# Redesigning a minibinder for barstar

The starting design is an 81-residue minibinder that lays two helices and their connecting loop against the target, barstar, an RNase inhibitor from Azoarcus. All structures and binding effects here are computed; none is measured.

Target sequence: MTDPILSAAHNGIHPEGDPLPPPAQCRAAGLSAFTVDLEGCVDKPGLLARLAGTLDFPDWFGHNWDALADCLGDLSWLAAEGYLIVLSRSRQLRSADPSSWETLLEILAEAAELWREHGTPFHVFLTAAEA

Starting binder: SGETFAEYAARAYEETKAALEAMIARRKKRQEKYYQKALKKHGGNEALITDEELDKLESSGDEEYRKFFNHRYNLALRRAL

In silico complex, binder last:
């Protein structure tokens, strides 16, 4: 049985500080895991670049919020049975550009719901260890 | 008993077309949501919508749609080979 917390039914953004699933648990659930390291990131262009680099966004990525939502709802170039995204070291972004941080979370929640409707796990974790 | 390459390619084409149509529909719905949220924040006065709020409405044109289709369709074809 698939771990209920990592099933598509529980897709979403997990509370900040929730422990990251161990790699063995991710593999057992069929999840491909990606860590988006936001150290030094302070604005929307930097944020979009970090996401594009970590998730290998294709050439059609238009570097705007709509394009981000489309990439996260597609992910066909990262074929997997499910997705796990870790946002790490976000303190500078949240301080410098809280609007972009809020928009990112809205888009991730929308992607999680889209994938839930398709029965595909999509989970976001926020690391607590900023210091 | 498997699907021929031609049959697979035709199905992949239609699936890619459907994916593009869904992408466009989701973009329109998201843009409408952001616009209505901004409009409501300003009491229905469109002239007060800020550049930051308009930034959430930024979108790409037909060239992005063409690139999306080609990338996704070619990826599907390569997986058959």
């Amino acid at each position: 049985m698939t771990d209920p917390i990592l099933s598509a039914a529980h897709n979403g953004i997990h509370p900040e500080g929730d422990p990251l699933p161990p790699p063995a648990q991710c593999r057992a659930a069929g999840l491909s895991a990606f860590t988006v390291d936001l150290e030094g990131c302070v604005d929307k262009p930097g944020l979009l670049a970090r996401l594009a680099g970590t998730l290998d966004f294709p050439d059609w990525f238009g570097h705007n919020w709509d394009a981000l939502a489309d990439c996260l709802g597609d992910l066909s170039w990262l074929a997997a049975e499910g997705y796990l995204i870790v946002l790490s070291r976000s303190r500078q972004l949240r301080s410098a550009d809280p609007s972009s941080w809020e928009t990112l979370l809205e888009i991730l929640a929308e992607a999680a719901e889209l994938w839930r409707e398709h029965g595909t796990p999509f989970h976001v974790f926020l690391t607590a260890a900023e210091a | 008993s498997g699907e021929t390459f031609a049959e697979y390619a035709a199905r992949a084409y239609e699936e890619t077309k459907a994916a593009l149509e869904a992408m466009i529909a989701r973009r329109k719905k998201r843009q409408e949501k952001y616009y209505q949220k901004a409009l409501k924040k300003h009491g229905g006065n469109e002239a007060l919508i800020t550049d930051e709020e308009l930034d959430k409405l930024e979108s790409s044109g037909d060239e992005e749609y063409r690139k999306f289709f080609n990338h996704r369709y070619n990826l599907a074809l390569r997986r058959a080979l």

Helix 1 presents arginines to barstar's acidic D66, D70 and E110. The loop passes the target's K44 and N64, and helix 2 lies across its W60, D74 and W77. Each mutant is built on the best design so far, the incumbent, and compared with it.

## 1. R26F + R79F

The binder's R26, in helix 1, rests against barstar's L114, while R79, in helix 2, hydrogen-bonds to the target's S76 backbone. Do phenylalanines here make it stick better?

No, predicted binding is far worse. The mutant has no reliable bound structure, so contacts cannot tell us why.

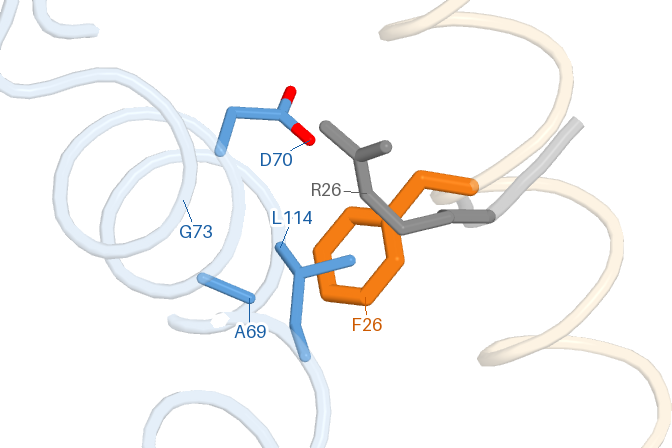
R26F near barstar's D70 and L114, with the old side chain gray, the new one orange and target residues blue. Dashes in these pictures mark polar contacts in a single prediction; the text goes by what most predictions agree on, which may be fewer bonds.

## 2. L57S

The binder's loop residue L57 has no lasting hold on barstar. How does serine affect complex formation?

The complex is predicted to be favored, making this the incumbent. S57 sits against the target's N64 and hydrogen-bonds to it, and the binder's D55 gains contacts with barstar's N64 and W65. Although some contacts elsewhere disappear, a small polar residue seems to seat the loop better.

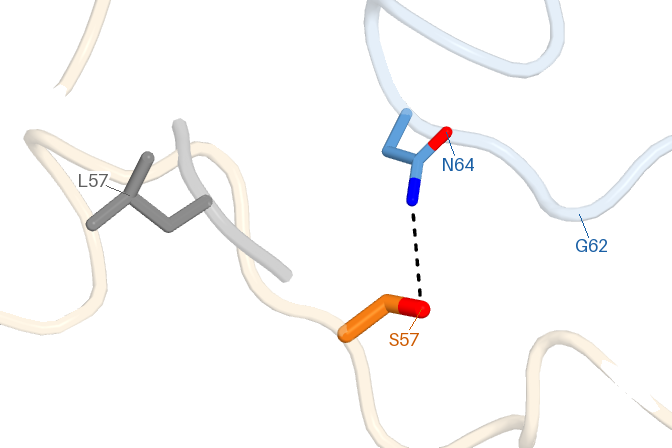
L57S beside barstar's G62 and N64, with the old binder overlaid on the new pose.

## 3. Y34R + S59E

The binder's Y34, in helix 1, leans on barstar's W65, and loop residue S59 grazes the target's G62. Does this mutant match, exceed or trail the incumbent?

It exceeds it in predicted binding, and both changes stay. R34 forms a salt bridge with barstar's D66, while E59 still only brushes G62. Extra positive charge at the acidic patch is a plausible reason, though neither change is tried alone.

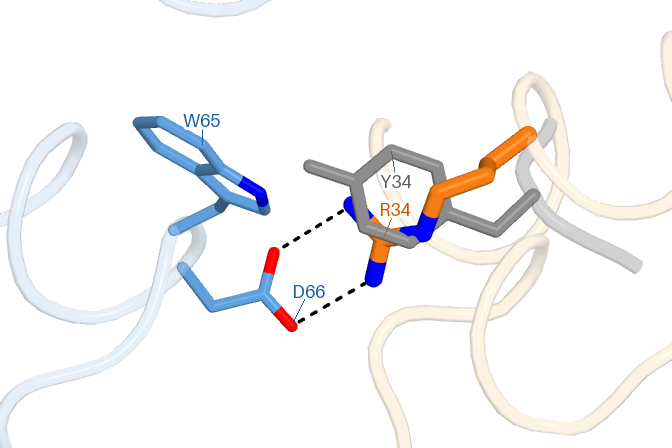
Y34R beside barstar's W65 and D66.

## 4. F68Q

In helix 2, the binder's F68 lies against barstar's W60 and D74. What does glutamine do to the interaction?

Nothing notable is predicted, so F68 stays. Q68 still touches W60 and hydrogen-bonds to D74, perhaps making up for the lost ring.

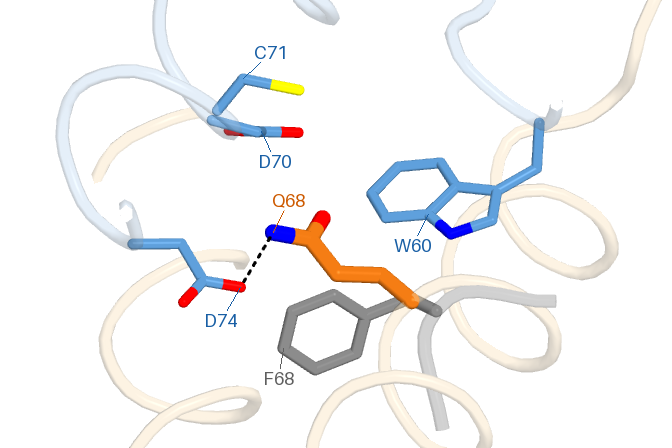
F68Q near barstar's W60 and D74.

## 5. K67L + F68L

The binder's K67 and F68 both touch barstar's W60, with F68 also reaching D74. Do two leucines make a better binder?

No, the prediction is poorer. Both leucines keep those contacts, but the binder's H71 loses the target's P58, W60 and W77. The pair may shift how helix 2 sits.

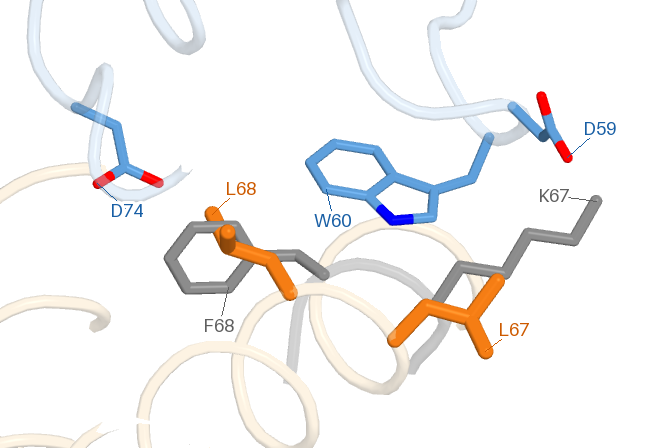
K67L + F68L near barstar's D59, W60 and D74.

## 6. E58P + G61E

In the incumbent, neither loop residue E58 nor helix 2's G61 makes consistent contact with barstar. Does replacing them help it stick?

Yes, predicted binding improves greatly, and this becomes the incumbent. The binder's new proline makes no lasting contact, and E61 even sits near a like charge, barstar's D66. However, the binder's D55 gains hydrogen bonds to the target's N64. Proline restricts a backbone and replacing glycine usually steadies a helix, so the pair may hold the loop in a shape that fits.

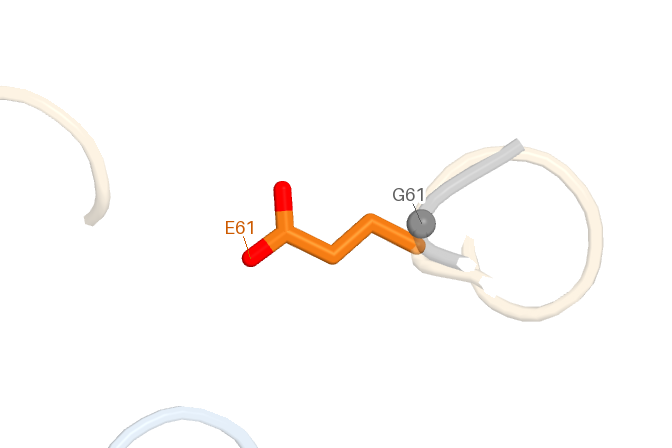
G61E, with no target residue close enough to show.

## 7. R27K + K67E

The binder's R27, in helix 1, touches barstar's D66 and pairs with D70, while K67 rests on the target's W60. What happens to complex formation?

It is predicted to be disfavored. Both replacements keep those contacts, though the binder's R30 loses its salt bridge to barstar's E110. Reversing a charge near such an acidic surface may be the cost.

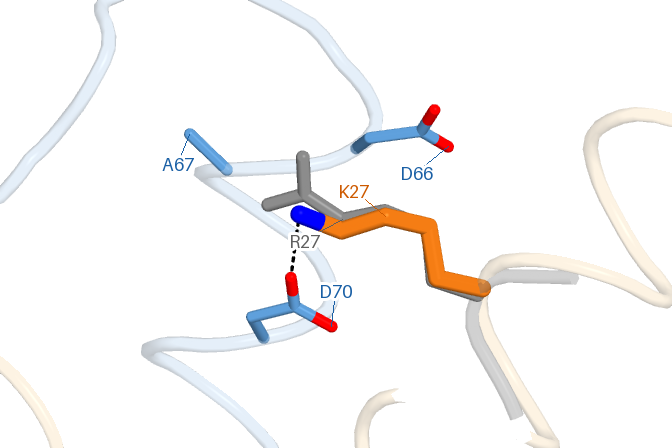
R27K beside barstar's D66, A67 and D70.

## 8. M23Y + E64W

The binder's M23 (helix 1) and E64 (helix 2) both touch barstar's W60 and lie by D70, a like charge for E64. Does the aromatic pair match, exceed or trail the incumbent?

It falls far short in predicted binding. Y23 moves to hydrogen-bond with the target's D74, while W64 spreads over W60, F61 and their neighbors and hydrogen-bonds to D70. The added contacts do not explain the loss; crowding is one possibility.

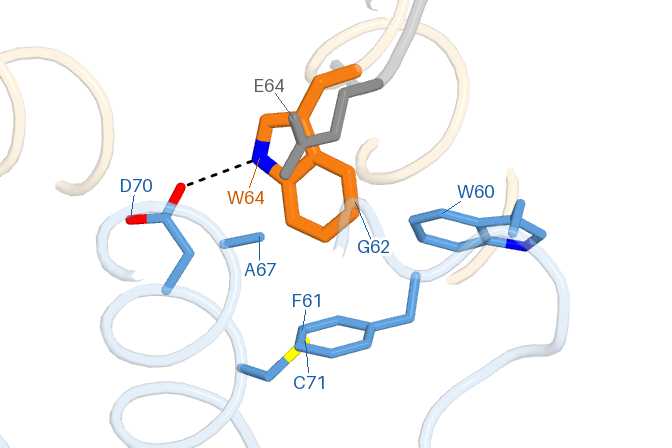
E64W among barstar's W60, F61, D70 and C71.

## 9. R79N

The binder's R79 hydrogen-bonds to barstar's S76 backbone. What does the shorter asparagine do to the interaction?

The modelled interaction holds about level, and the incumbent stays. N79 has no persistent contact, so that bond looks dispensable.

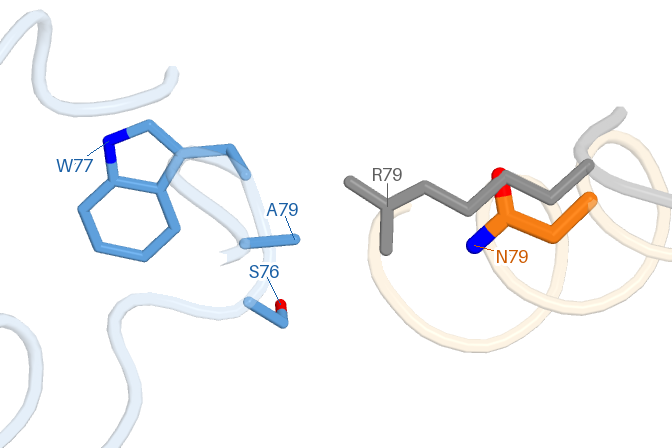
R79N near barstar's S76, W77 and A79.

## 10. M23R + L75K

The binder's M23 lies against barstar's W60 and D70, and L75, in helix 2, against the target's S76 and W77. Is this mutant a better binder?

No, it is predicted to be poorer. R23 gains a salt bridge to D74 but leaves W60, and K75 merely skims S76. The new charge pair apparently cannot repay the lost tryptophan packing.

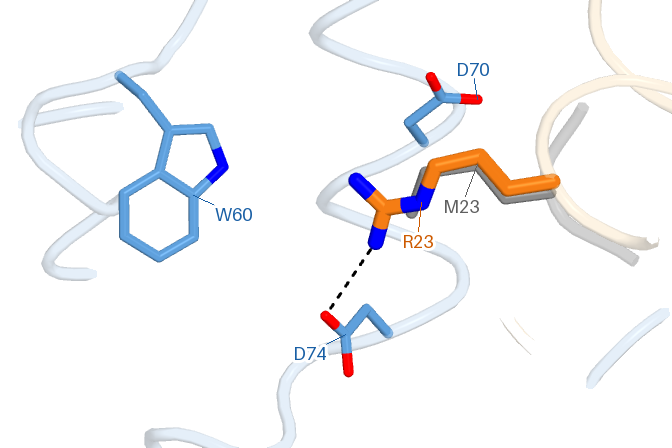
M23R near barstar's W60, D70 and D74.

## 11. R72Y + R79K

In helix 2, the binder's R72 pairs with barstar's D74 and touches S76, whose backbone R79 bonds to. Does this mutant stick better?

No, predicted binding is much worse. Y72 touches the target's W60 and keeps only a hydrogen bond to D74, K79 loses contact, and the loop sheds bonds too. Since R79N was tolerated, suspicion falls on losing R72, though the change is not isolated.

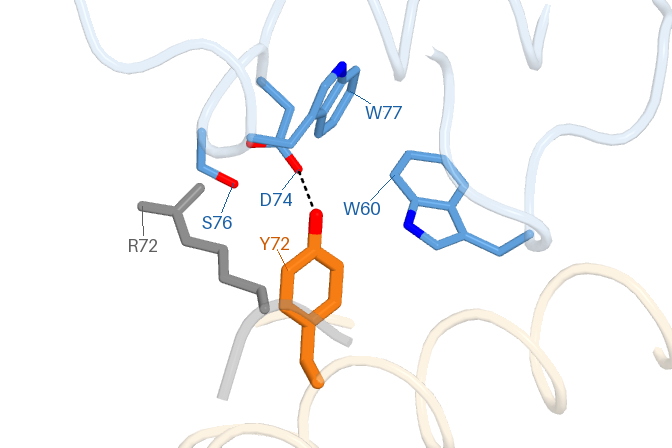
R72Y near barstar's W60, D74 and S76.

## 12. R30Q

From helix 1, the binder's R30 forms salt bridges with barstar's D66, D70 and E110 and rests on A69. How does glutamine affect complex formation?

The complex is predicted to be disfavored. Q30 only brushes D66 and E110. A shorter, neutral side chain presumably cannot tie this acidic cluster together.

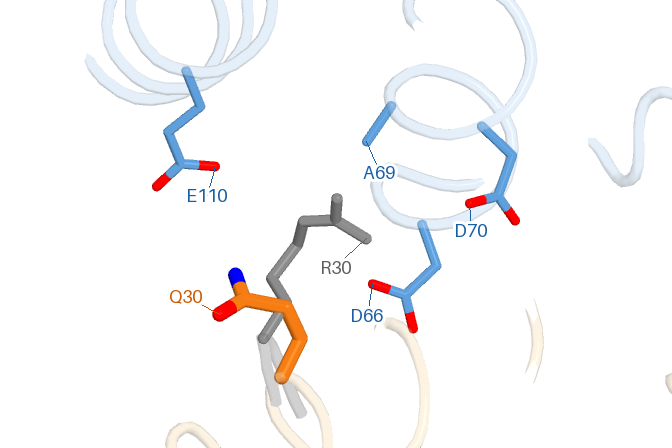
R30Q among barstar's D66, A69, D70 and E110.

## 13. E64Q + H71F

In helix 2, the binder's E64 touches barstar's W60 near the like-charged D70, and H71 lies on the target's P58 and W60. Does this mutant match, exceed or trail the incumbent?

It roughly matches it in predicted binding and is not kept. Q64 removes the repulsion but trades W60 for barstar's G62, while F71 picks up W77 as the binder's L75 loses it. Gains and losses may cancel.

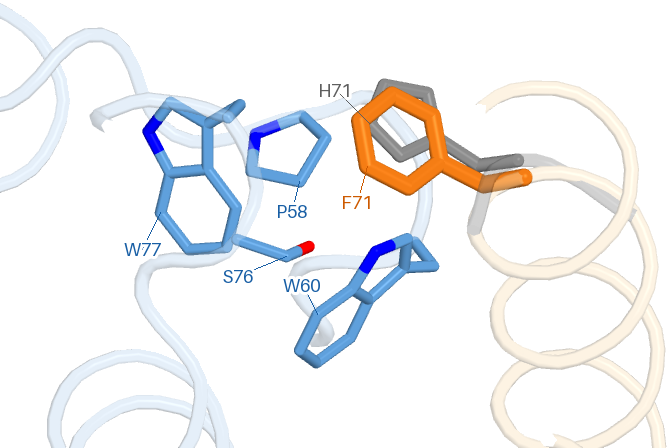
H71F near barstar's P58, W60 and W77.

## 14. K67P + R79Q

The binder's K67 rests on barstar's W60, and R79 bonds to the target's S76 backbone. What does this pair do to the interaction?

It is predicted to loosen it greatly. P67 still touches W60, and Q79 loses its hold. Proline lacks the backbone NH a helix needs, so distortion of helix 2 is the likelier cause.

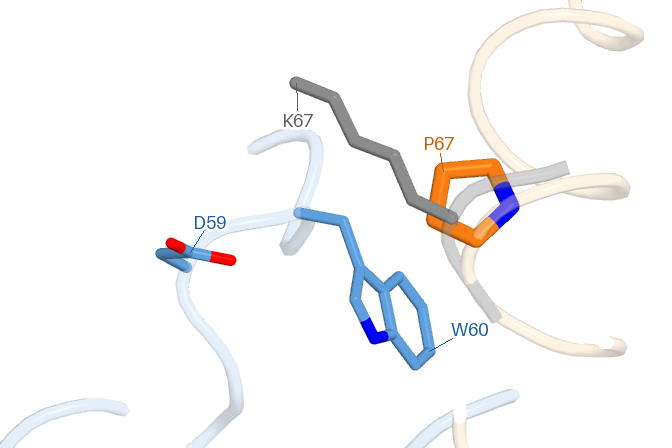
K67P beside barstar's D59 and W60.

## 15. D55N + F68W

The binder's loop residue D55 pairs with barstar's K44 and hydrogen-bonds to N64 and the W65 and D66 backbone. F68 touches the target's W60 and D74. Is this mutant a better binder?

No, it is predicted to be far poorer. W68 keeps its contacts and adds a hydrogen bond to D74, but N55 is left with only a hydrogen bond to K44 and contact with W65. The unravelled loop network is the likely reason, although tryptophan's bulk could contribute.

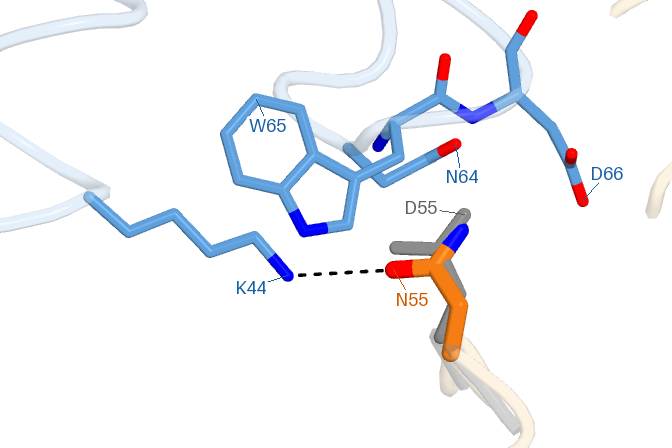
D55N among barstar's K44, N64, W65 and D66.

## 16. E52Q + R72K

The binder's loop residue E52 forms a salt bridge with barstar's K44, and R72 pairs with the target's D74 while touching S76. Does this mutant stick better?

No, predicted binding is worse. K72 keeps its salt bridge but leaves S76, Q52 lets go of K44, and the binder's D55 loses its hydrogen bonds to barstar's N64. A looser loop may again be responsible.

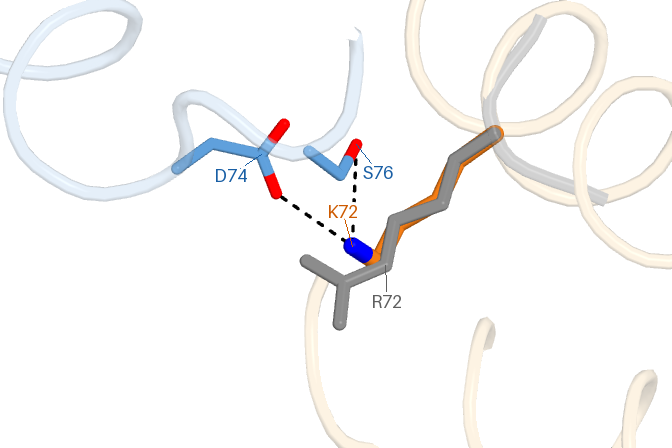
R72K beside barstar's D74 and S76.

## What barstar wants

The best design carries L57S + Y34R + S59E + E58P + G61E. Its modelled interface is confident, and its predicted binding far exceeds the starting design's.

Final binder: SGETFAEYAARAYEETKAALEAMIARRKKRQEKRYQKALKKHGGNEALITDEELDKSPESEDEEYRKFFNHRYNLALRRAL

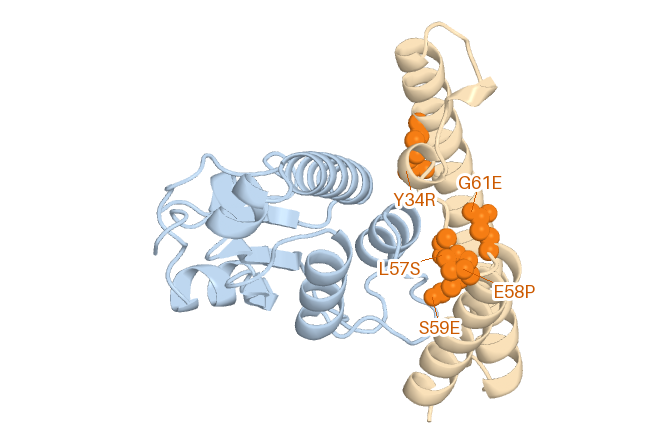
The final complex, with barstar pale blue, the binder pale orange and changed side chains as orange spheres.

The predictions favor arginines facing barstar's acidic patch: R30 most clearly, with R27 and R34 beside it and R72 at the target's D74. In the binder's loop, they favor acidic E52 and D55 opposite barstar's K44, a small polar S57 at its N64, and the P58 and E61 pair, which probably works through shape.

Around the target's W60 and W77, they favor keeping the packing of the binder's M23, K67, F68 and L75, though position 68 accepts glutamine and 79 accepts asparagine. They argue against neutralizing the charged anchors, putting proline within helix 2, or placing large aromatics at both 23 and 64. Much of this evidence comes from paired changes, so it speaks more firmly about combinations than about single residues.